Designing an antibody Fv against a Bradyrhizobium antitoxin

The surface covered by the antibody was a largely helical face of an addiction module antitoxin from Bradyrhizobium sp. CCGE-LA001, with nonpolar and aromatic side chains flanked by arginines. All structures and effects described here were predicted by a model, and none was checked in the laboratory.

Target: MIKIEYEPDELMVRYLEAVIYLRPDSSFADLHAVANNAHEAAGPVVDEDITLEKVVNWATEARRRIAWRNRTR

Starting Fv: VH: QVQLVQSGAEVKKPGASVKVSCKASGYDLDGDIIHWVRQAPGQRLEWMGWIFFGFGVAKYSQKFQGRVTITRDTSASTAYMELSSLRSEDTAVYYCAGTSPGSSSFPILDYWGQGTLVTVSS VL: DIQMTQSPSTLSASVGDRVTITCRASQSINDDLAWYQQKPGKAPKLLIYDADILESGVPSRFSGSGSGTEFTLTISSLQPDDFATYYCQQYYSTPWTFGQGTKVEIK

Co-folded model of the target and the binder:
């Protein structure tokens, strides 16, 4: 059996992808709050500092993944 | 192969609570979402909520808000669904379900547990 | 909430028949629709997602079509293994909802 170990940034991107999929019009401020709530709940795998810049980077990548999936329709 | 194995059938009285477990074997759930779906006898499937396993963050259907709690234990690769204030209408088979490991397609339910019958009777 | 309505509720068919099941959404769900097969006492099995994409390992006699509010599941030549109940599900917005099911019975 192979365990997939995700880097903290990858976990956040995957989580924000689900959040954005459910609410496509989420603002970066909304996603910053969401990321902070997840960071507070998460264990040692998440960076302690959740800056708006990190959220923008994570959310941008999450949106790229959603857009890529939608192109196969 | 992902295999989701659920806890056994339960018989409960109205007003009680039930906690159903869902153990993943052979797979790390940290980057994935587990959903809970129920089916009353002869009725349609009904989505209850999901949990992002890595952060332990859950979202619930408004119908069950206030009565359902979805949690997980990372060391056991196990998700839990607890339903409180049970009524006879809560008699159903309760399923956990998820997407393919490592996939970004979280709303698609392609792996299912075997189901757990919860019977609520006076 | 988005209501999903299937037709027919029950369908009697013979091995070899072409079977078509319809699913209607109360509002547009784009292509965010899945089809599941369920046999008595078993968990649902995913057949089709995103309206027309066949899940890995599902026989090619199954196909899906549609977008927006009207969707179909087609079984081109019914086999003995296909007698089951079929459900559509939308995942466009929460709560995700299922159709009432279509039972395909032997004639």
């Amino acid at each position: 059996m192979i365990k997939i170990e995700y880097e903290p940034d990858e976990l956040m991107v995957r989580y924000l992808e689900a959040v954005i999929y459910l609410r496509p019009d989420s603002s970066f401020a909304d996603l910053h709050a969401v990321a902070n709530n997840a960071h507070e709940a998460a264990g040692p795998v998440v960076d302690e500092d959740i800056t708006l810049e990190k959220v923008v980077n994570w959310a941008t990548e999450a949106r790229r993944r959603i857009a890529w999936r939608n192109r196969t329709r | 192969q992902v295999q989701l194995v659920q806890s056994g059938a339960e018989v409960k009285k109205p007003g009680a609570s039930v906690k159903v477990s869902c153990k993943a074997s052979g797979y790390d759930l940290d980057g994935d979402i587990i959903h809970w779906v129920r089916q009353a006898p002869g009725q349609r499937l009904e989505w209850m909520g999901w949990i992002f396993f890595g952060f332990g963050v859950a979202k619930y259907s408004q119908k069950f808000q206030g009565r359902v709690t979805i949690t997980r234990d990372t060391s056991a690769s196990t998700a839990y669904m607890e339903l409180s204030s049970l009524r006879s209408e809560d008699t159903a088979v309760y399923y956990c379900a998820g997407t393919s490991p490592g996939s970004s397609s979280f709303p698609i339910l392609d792996y299912w547990g075997q189901g757990t019958l919860v019977t609520v009777s006076s | 909430d988005i209501q999903m309505t299937q037709s027919p509720s029950t369908l009697s068919a013979s091995v070899g028949d072409r079977v078509t099941i319809t699913c209607r959404a109360s509002q547009s769900i784009n292509d965010d629709l899945a089809w599941y097969q369920q046999k008595p006492g078993k968990a649902p099995k995913l057949l089709i997602y995103d309206a027309d994409i066949l899940e890995s390992g599902v026989p090619s006699r199954f196909s899906g079509s549609g977008s927006g509010t009207e969707f179909t599941l087609t079984i081109s030549s019914l086999q003995p293994d296909d007698f089951a109940t079929y459900y559509c599900q939308q995942y466009y917005s929460t709560p995700w909802t299922f159709g009432q099911g279509t039972k395909v019975e032997i004639k």

Numbering is sequential along each chain. Antibody residues are marked heavy or light, and unmarked residues are the target's. Each round was compared with the parent sequence, the best design up to that point.

Round 1. Heavy Y27R+D28E+F52G+F55G sent computed binding sharply down, leaving no reliable model of the complex. In CDR-H2, heavy Phe52 had rested against Leu11, Arg14 and Tyr15, and heavy Phe55 against Leu11, Met12, Tyr15, Ala38 and Ala42. Glycines probably left this greasy patch uncovered, though the two CDR-H1 edits may have contributed.

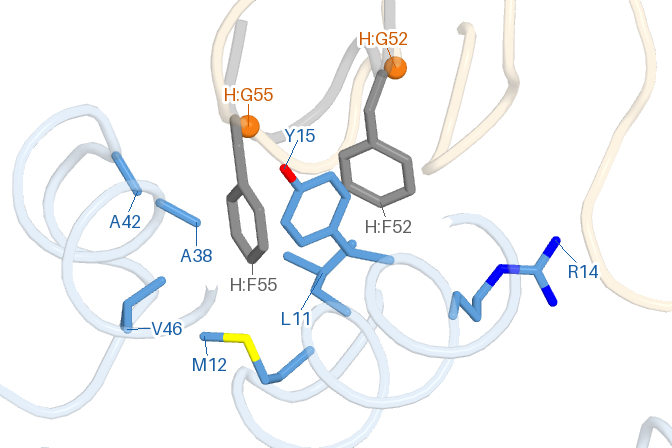
Heavy F52G+F55G laid onto the parent's pose near Leu11, Tyr15 and Ala38, with old side chains gray, new ones orange and target residues blue. Only one of the repeated predictions is pictured each time, with dashes for its possible hydrogen bonds; the description keeps to bonds found in a majority of the models.

Round 2. Heavy G31D+F55W+S103K with light D32W was predicted to weaken binding greatly, and no dependable pose emerged. Heavy Gly31 and heavy Ser103 had hydrogen-bonded to Arg14 through their backbones, and light Asp32 had bonded to Tyr21. Every replacement added bulk, so crowding was plausible.

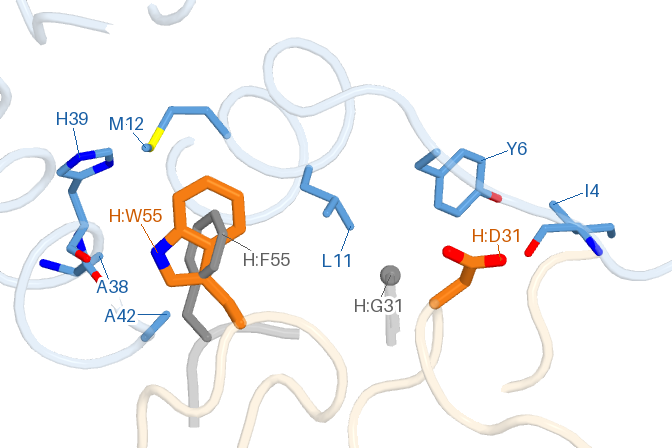
Heavy G31D+F55W with Tyr6, Leu11, Met12 and Ala38.

Round 3. With heavy F52V alone, computed binding fell steeply and the Fv could not be placed with confidence. Valine is hydrophobic but short, and presumably could not span Leu11, Arg14 and Tyr15 as the flat ring had.

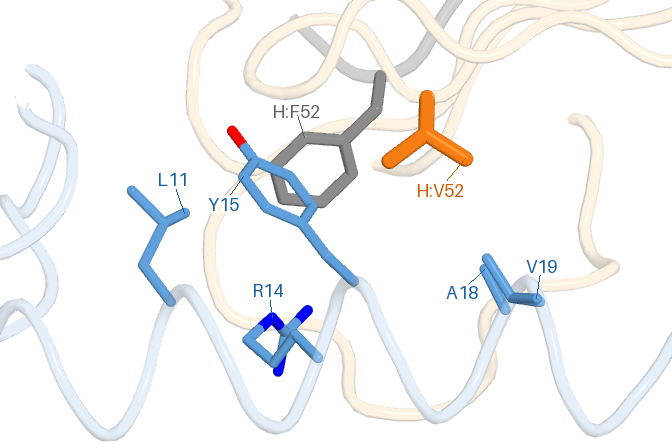
Heavy F52V with Leu11, Arg14 and Tyr15.

Round 4. Heavy G26D+D30T with light I53N+Y91M was predicted to strengthen binding greatly, and this became the parent sequence. Heavy Thr30 settled against Tyr6 and Leu11, which aspartate had only grazed; an uncharged, methyl-bearing side chain probably suited them better. The backbone of light Met91 gained a hydrogen bond to Tyr21, while the other two edits made little or no contact. In CDR-H3, heavy Phe106 gained a backbone bond to Arg69 as heavy Gly102 and heavy Ser103 lost theirs to Arg14. No single edit could be credited.

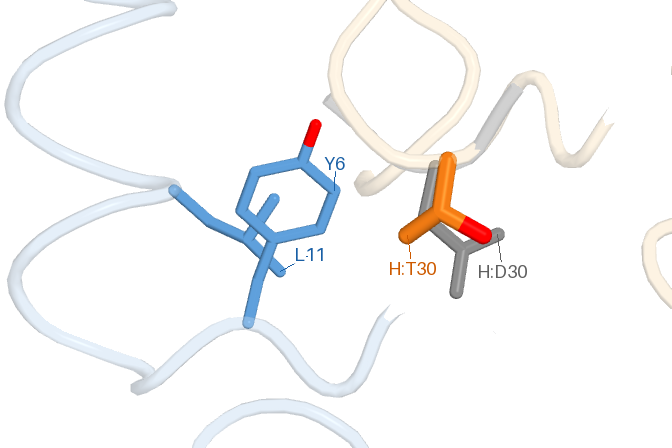
Heavy D30T with Tyr6 and Leu11.

Round 5. Heavy D28Y+G54L+F55Y with light D50E brought a large drop in computed binding and no trustworthy pose. Tyrosine may have forced a hydroxyl into the nonpolar site of heavy Phe55. Also at stake were the bond from heavy Asp28 to the Ile4 backbone and the salt bridges from light Asp50 to Arg69 and Arg73.

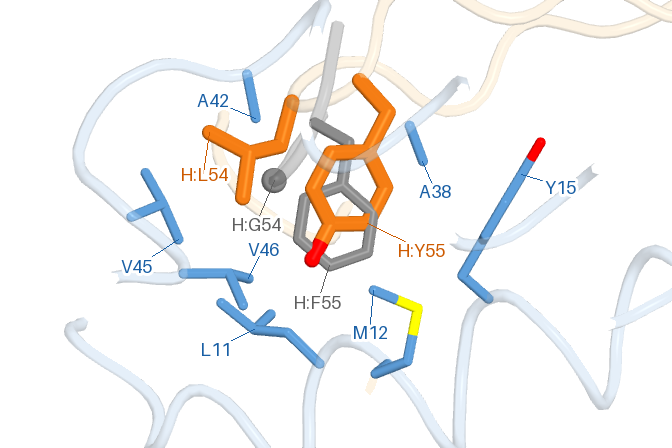
Heavy G54L+F55Y with Met12, Tyr15, Ala42 and Val45.

Round 6. For heavy G31N+S104T with light D50L+T94V, computed binding went far down and the docking became uncertain. Leucine could not replace the salt bridges of light Asp50, and asparagine added a side chain where the heavy Gly31 backbone met Arg14. The other two positions had been peripheral.

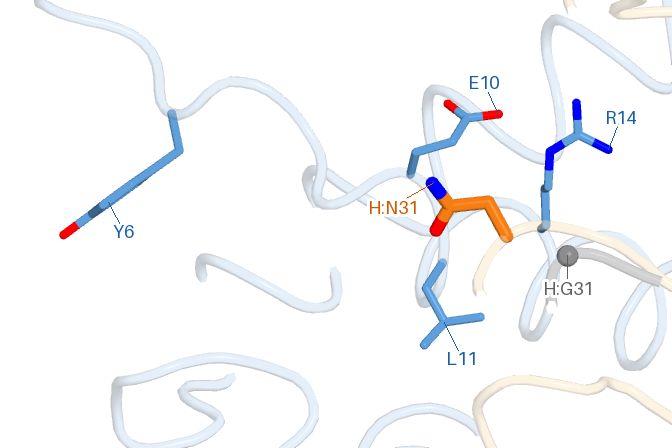
Heavy G31N with Tyr6, Leu11 and Arg14.

Round 7. Heavy D28K+I33W+S104Y with light S93D raised computed binding, and all four edits were carried forward. Heavy Lys28 traded the bond to the Ile4 backbone for a salt bridge with Glu5. Heavy Trp33 lay against Tyr15 and Ala18, where isoleucine had only skimmed Ala18. Heavy Tyr104 and light Asp93 made marginal contact. The charge pair and broader ring plausibly outweighed packing lost elsewhere on Tyr6, Tyr15 and Leu22, though neither was tested alone.

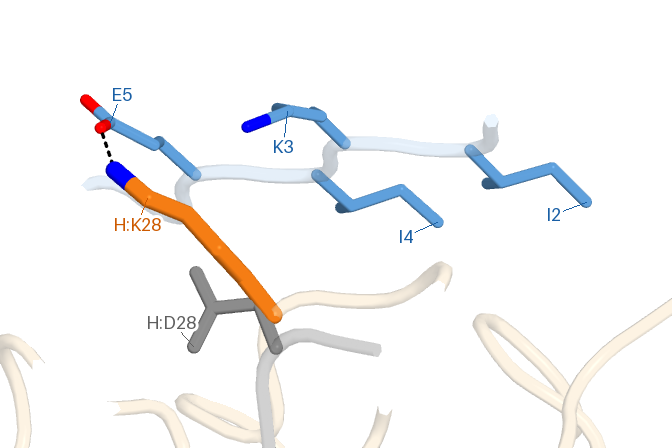
Heavy D28K with Lys3, Ile4 and Glu5.

Round 8. Heavy F52W with light D32N+D50G+T94N was predicted to weaken binding severely, with no credible pose. Light Asp32 and light Asp50 had both paired with Arg73, and light Thr94 had contacted Leu22. Lost charge, an oversized ring at heavy 52, or both could have been responsible.

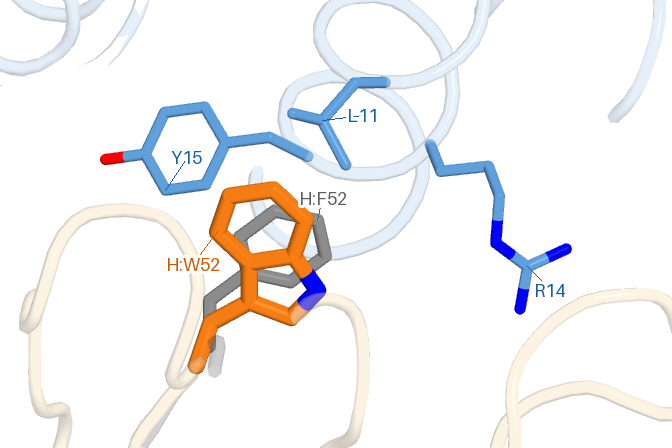
Heavy F52W with Leu11, Arg14 and Tyr15.

Round 9. Heavy T30H+F52I+P107F with light D50S drove computed binding far down, again without a reliable pose. It removed the ring at heavy 52, the proline against Tyr21 and a salt bridge to Arg73. Isoleucine may have shared valine's shortcomings, but the causes could not be separated.

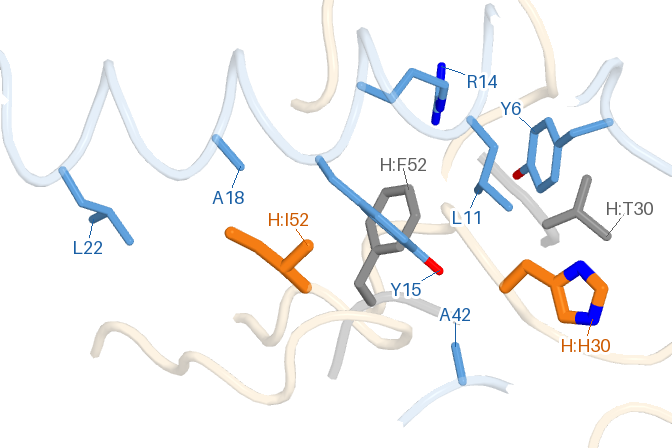
Heavy T30H+F52I with Tyr6, Leu11, Arg14 and Tyr15.

Round 10. After heavy G54E+F55G+P101F with light T94I, computed binding was much lower and the complex was poorly defined. Heavy Phe55 had reached across the nonpolar patch from Leu11 to Val45. Removing that ring and placing a charge next door was a likely cause.

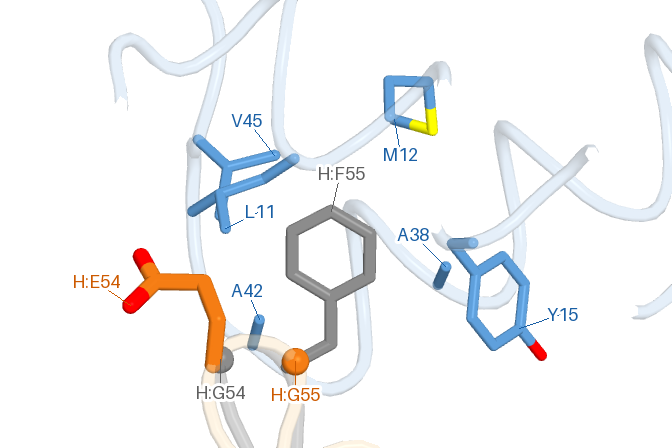
Heavy G54E+F55G laid onto the parent's pose near Leu11, Tyr15, Ala42 and Val45.

Round 11. Heavy G31N, this time alone, was predicted to weaken binding sharply and gave no convincing pose. Glycine's bond to Arg14 had used only its backbone, which suggested that asparagine disturbed the loop's shape or fit. This edit could have sufficed to explain round 6.

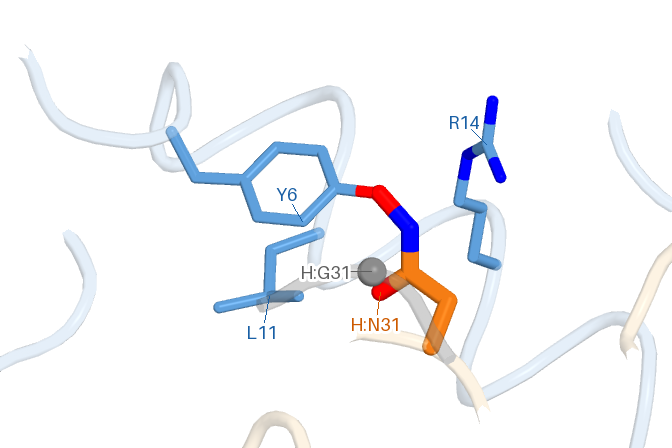
Heavy G31N with Tyr6, Leu11 and Arg14.

Round 12. Heavy K28D+T30D+G31R with light M91Y lowered computed binding greatly, and the pose shifted. Heavy Asp28 lost the Glu5 salt bridge, as expected of an acid, and heavy Asp32 lost its own to Arg14. Heavy Arg31 kept the backbone bond to Arg14 and leaned on Glu10 and Leu11, so a side chain could fit there, though perhaps only with that shift. Light Tyr91 kept the backbone bond to Tyr21, which therefore did not require methionine.

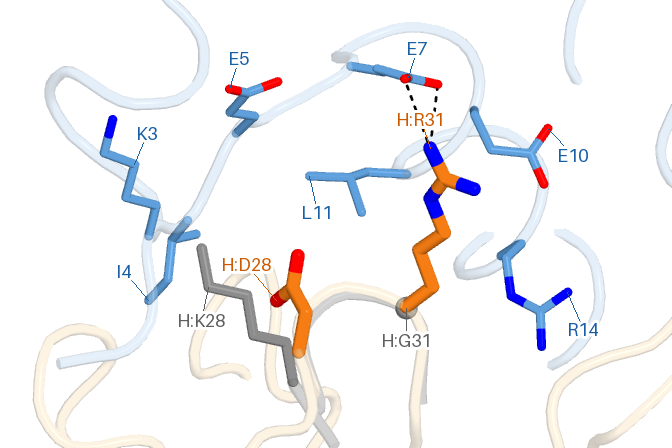
Heavy K28D+G31R with Lys3, Glu5, Glu10 and Arg14.

Round 13. Heavy T30V+Y104L with light Y92L+W96R produced a large fall in computed binding. Heavy Val30 gained packing against Ile4, and heavy Leu104 against Arg65 and Arg69. However, light Arg96 lost tryptophan's slight contact with Leu22, and light Met91 lost its bond to Tyr21. A charge near the junction of the two chains may have unsettled CDR-L3, but the contacts did not fully explain so large a drop.

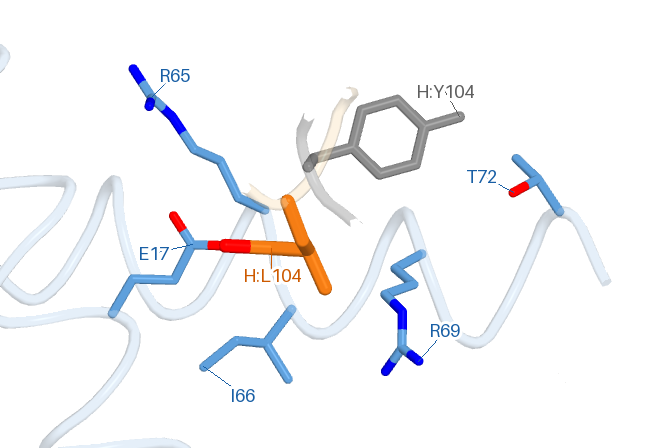
Heavy Y104L with Arg65 and Arg69.

Round 14. Light D32N left computed binding about level, and the parent sequence stayed. A hydrogen bond to Tyr21 replaced the salt bridge to Arg73. That bridge appeared dispensable, perhaps because light Asp31 and light Asp50 were also available to Arg73.

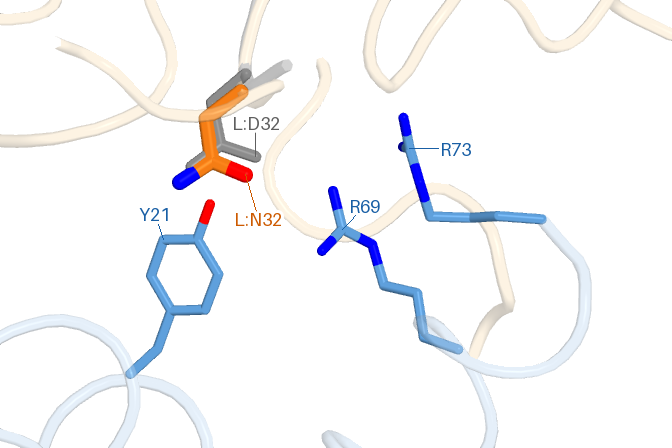
Light D32N with Tyr21, Arg69 and Arg73.

Round 15. Heavy F52M+F55W with light D31L+D32E was predicted to weaken binding substantially, and no firm pose remained. Flexible methionine and bulky tryptophan may have fitted the patch around Leu11 and Tyr15 less well than the phenylalanines. Light Leu31 also removed a charge partner of Arg73.

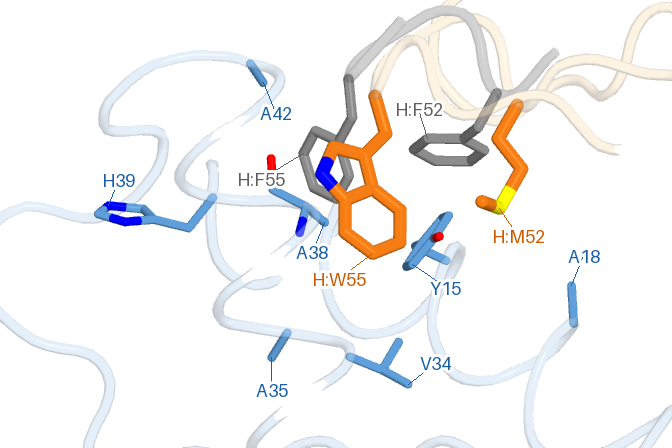
Heavy F52M+F55W laid onto the parent's pose near Tyr15, Ala38 and Ala42.

Round 16. With heavy V57L, computed binding went up, and the edit was kept. Leucine touched the same Tyr15 and Ala38 as valine, so its longer side chain probably filled the space more snugly. Light Asp32 lost its bridge to Arg73, consistent with that contact being expendable.

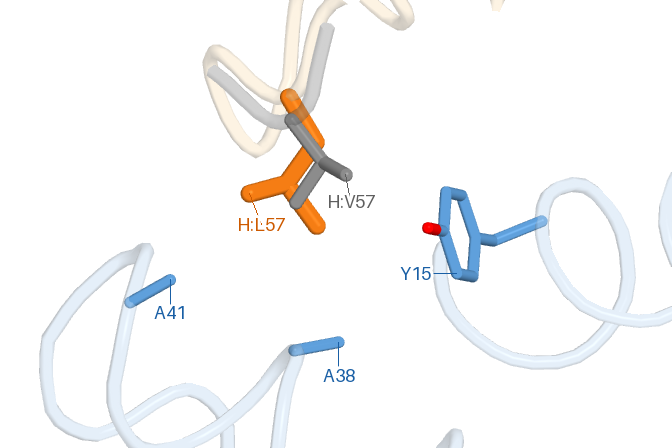
Heavy V57L with Tyr15, Ala38 and Ala41.

This design was the best overall, with a confidently modelled interface and computed binding far above the start. It carried heavy G26D+D28K+D30T+I33W+V57L+S104Y and light I53N+Y91M+S93D.

Final Fv: VH: QVQLVQSGAEVKKPGASVKVSCKASDYKLTGDWIHWVRQAPGQRLEWMGWIFFGFGLAKYSQKFQGRVTITRDTSASTAYMELSSLRSEDTAVYYCAGTSPGSYSFPILDYWGQGTLVTVSS VL: DIQMTQSPSTLSASVGDRVTITCRASQSINDDLAWYQQKPGKAPKLLIYDADNLESGVPSRFSGSGSGTEFTLTISSLQPDDFATYYCQQMYDTPWTFGQGTKVEIK

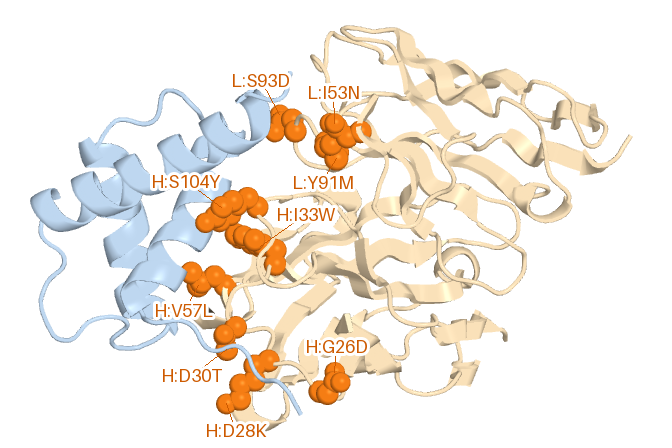
The final complex, with the target pale blue, the Fv pale orange and side chains that differ from the start as orange spheres.

The predictions favored close hydrophobic coverage of Leu11, Met12, Tyr15, Ala18, Ala38 and Ala42, using phenylalanine at heavy 52 and 55, tryptophan at heavy 33 and leucine at heavy 57. Heavy Phe106 and heavy Pro107 covered Tyr21, while heavy Trp50, light Thr94 and light Trp96 covered Leu22. Around this core, the preferred design had glycine at heavy 31 beside Arg14, lysine at heavy 28 facing Glu5, and aspartates at light 31 and 50 facing Arg73 and Arg69. Light 32 accepted a neutral amide.

The clearest edits to avoid were heavy F52V and heavy G31N, each predicted to weaken binding greatly on its own. Every variant that replaced heavy Phe55 or light Asp50 also fared badly, though always alongside other edits, so the case for keeping those two was less direct.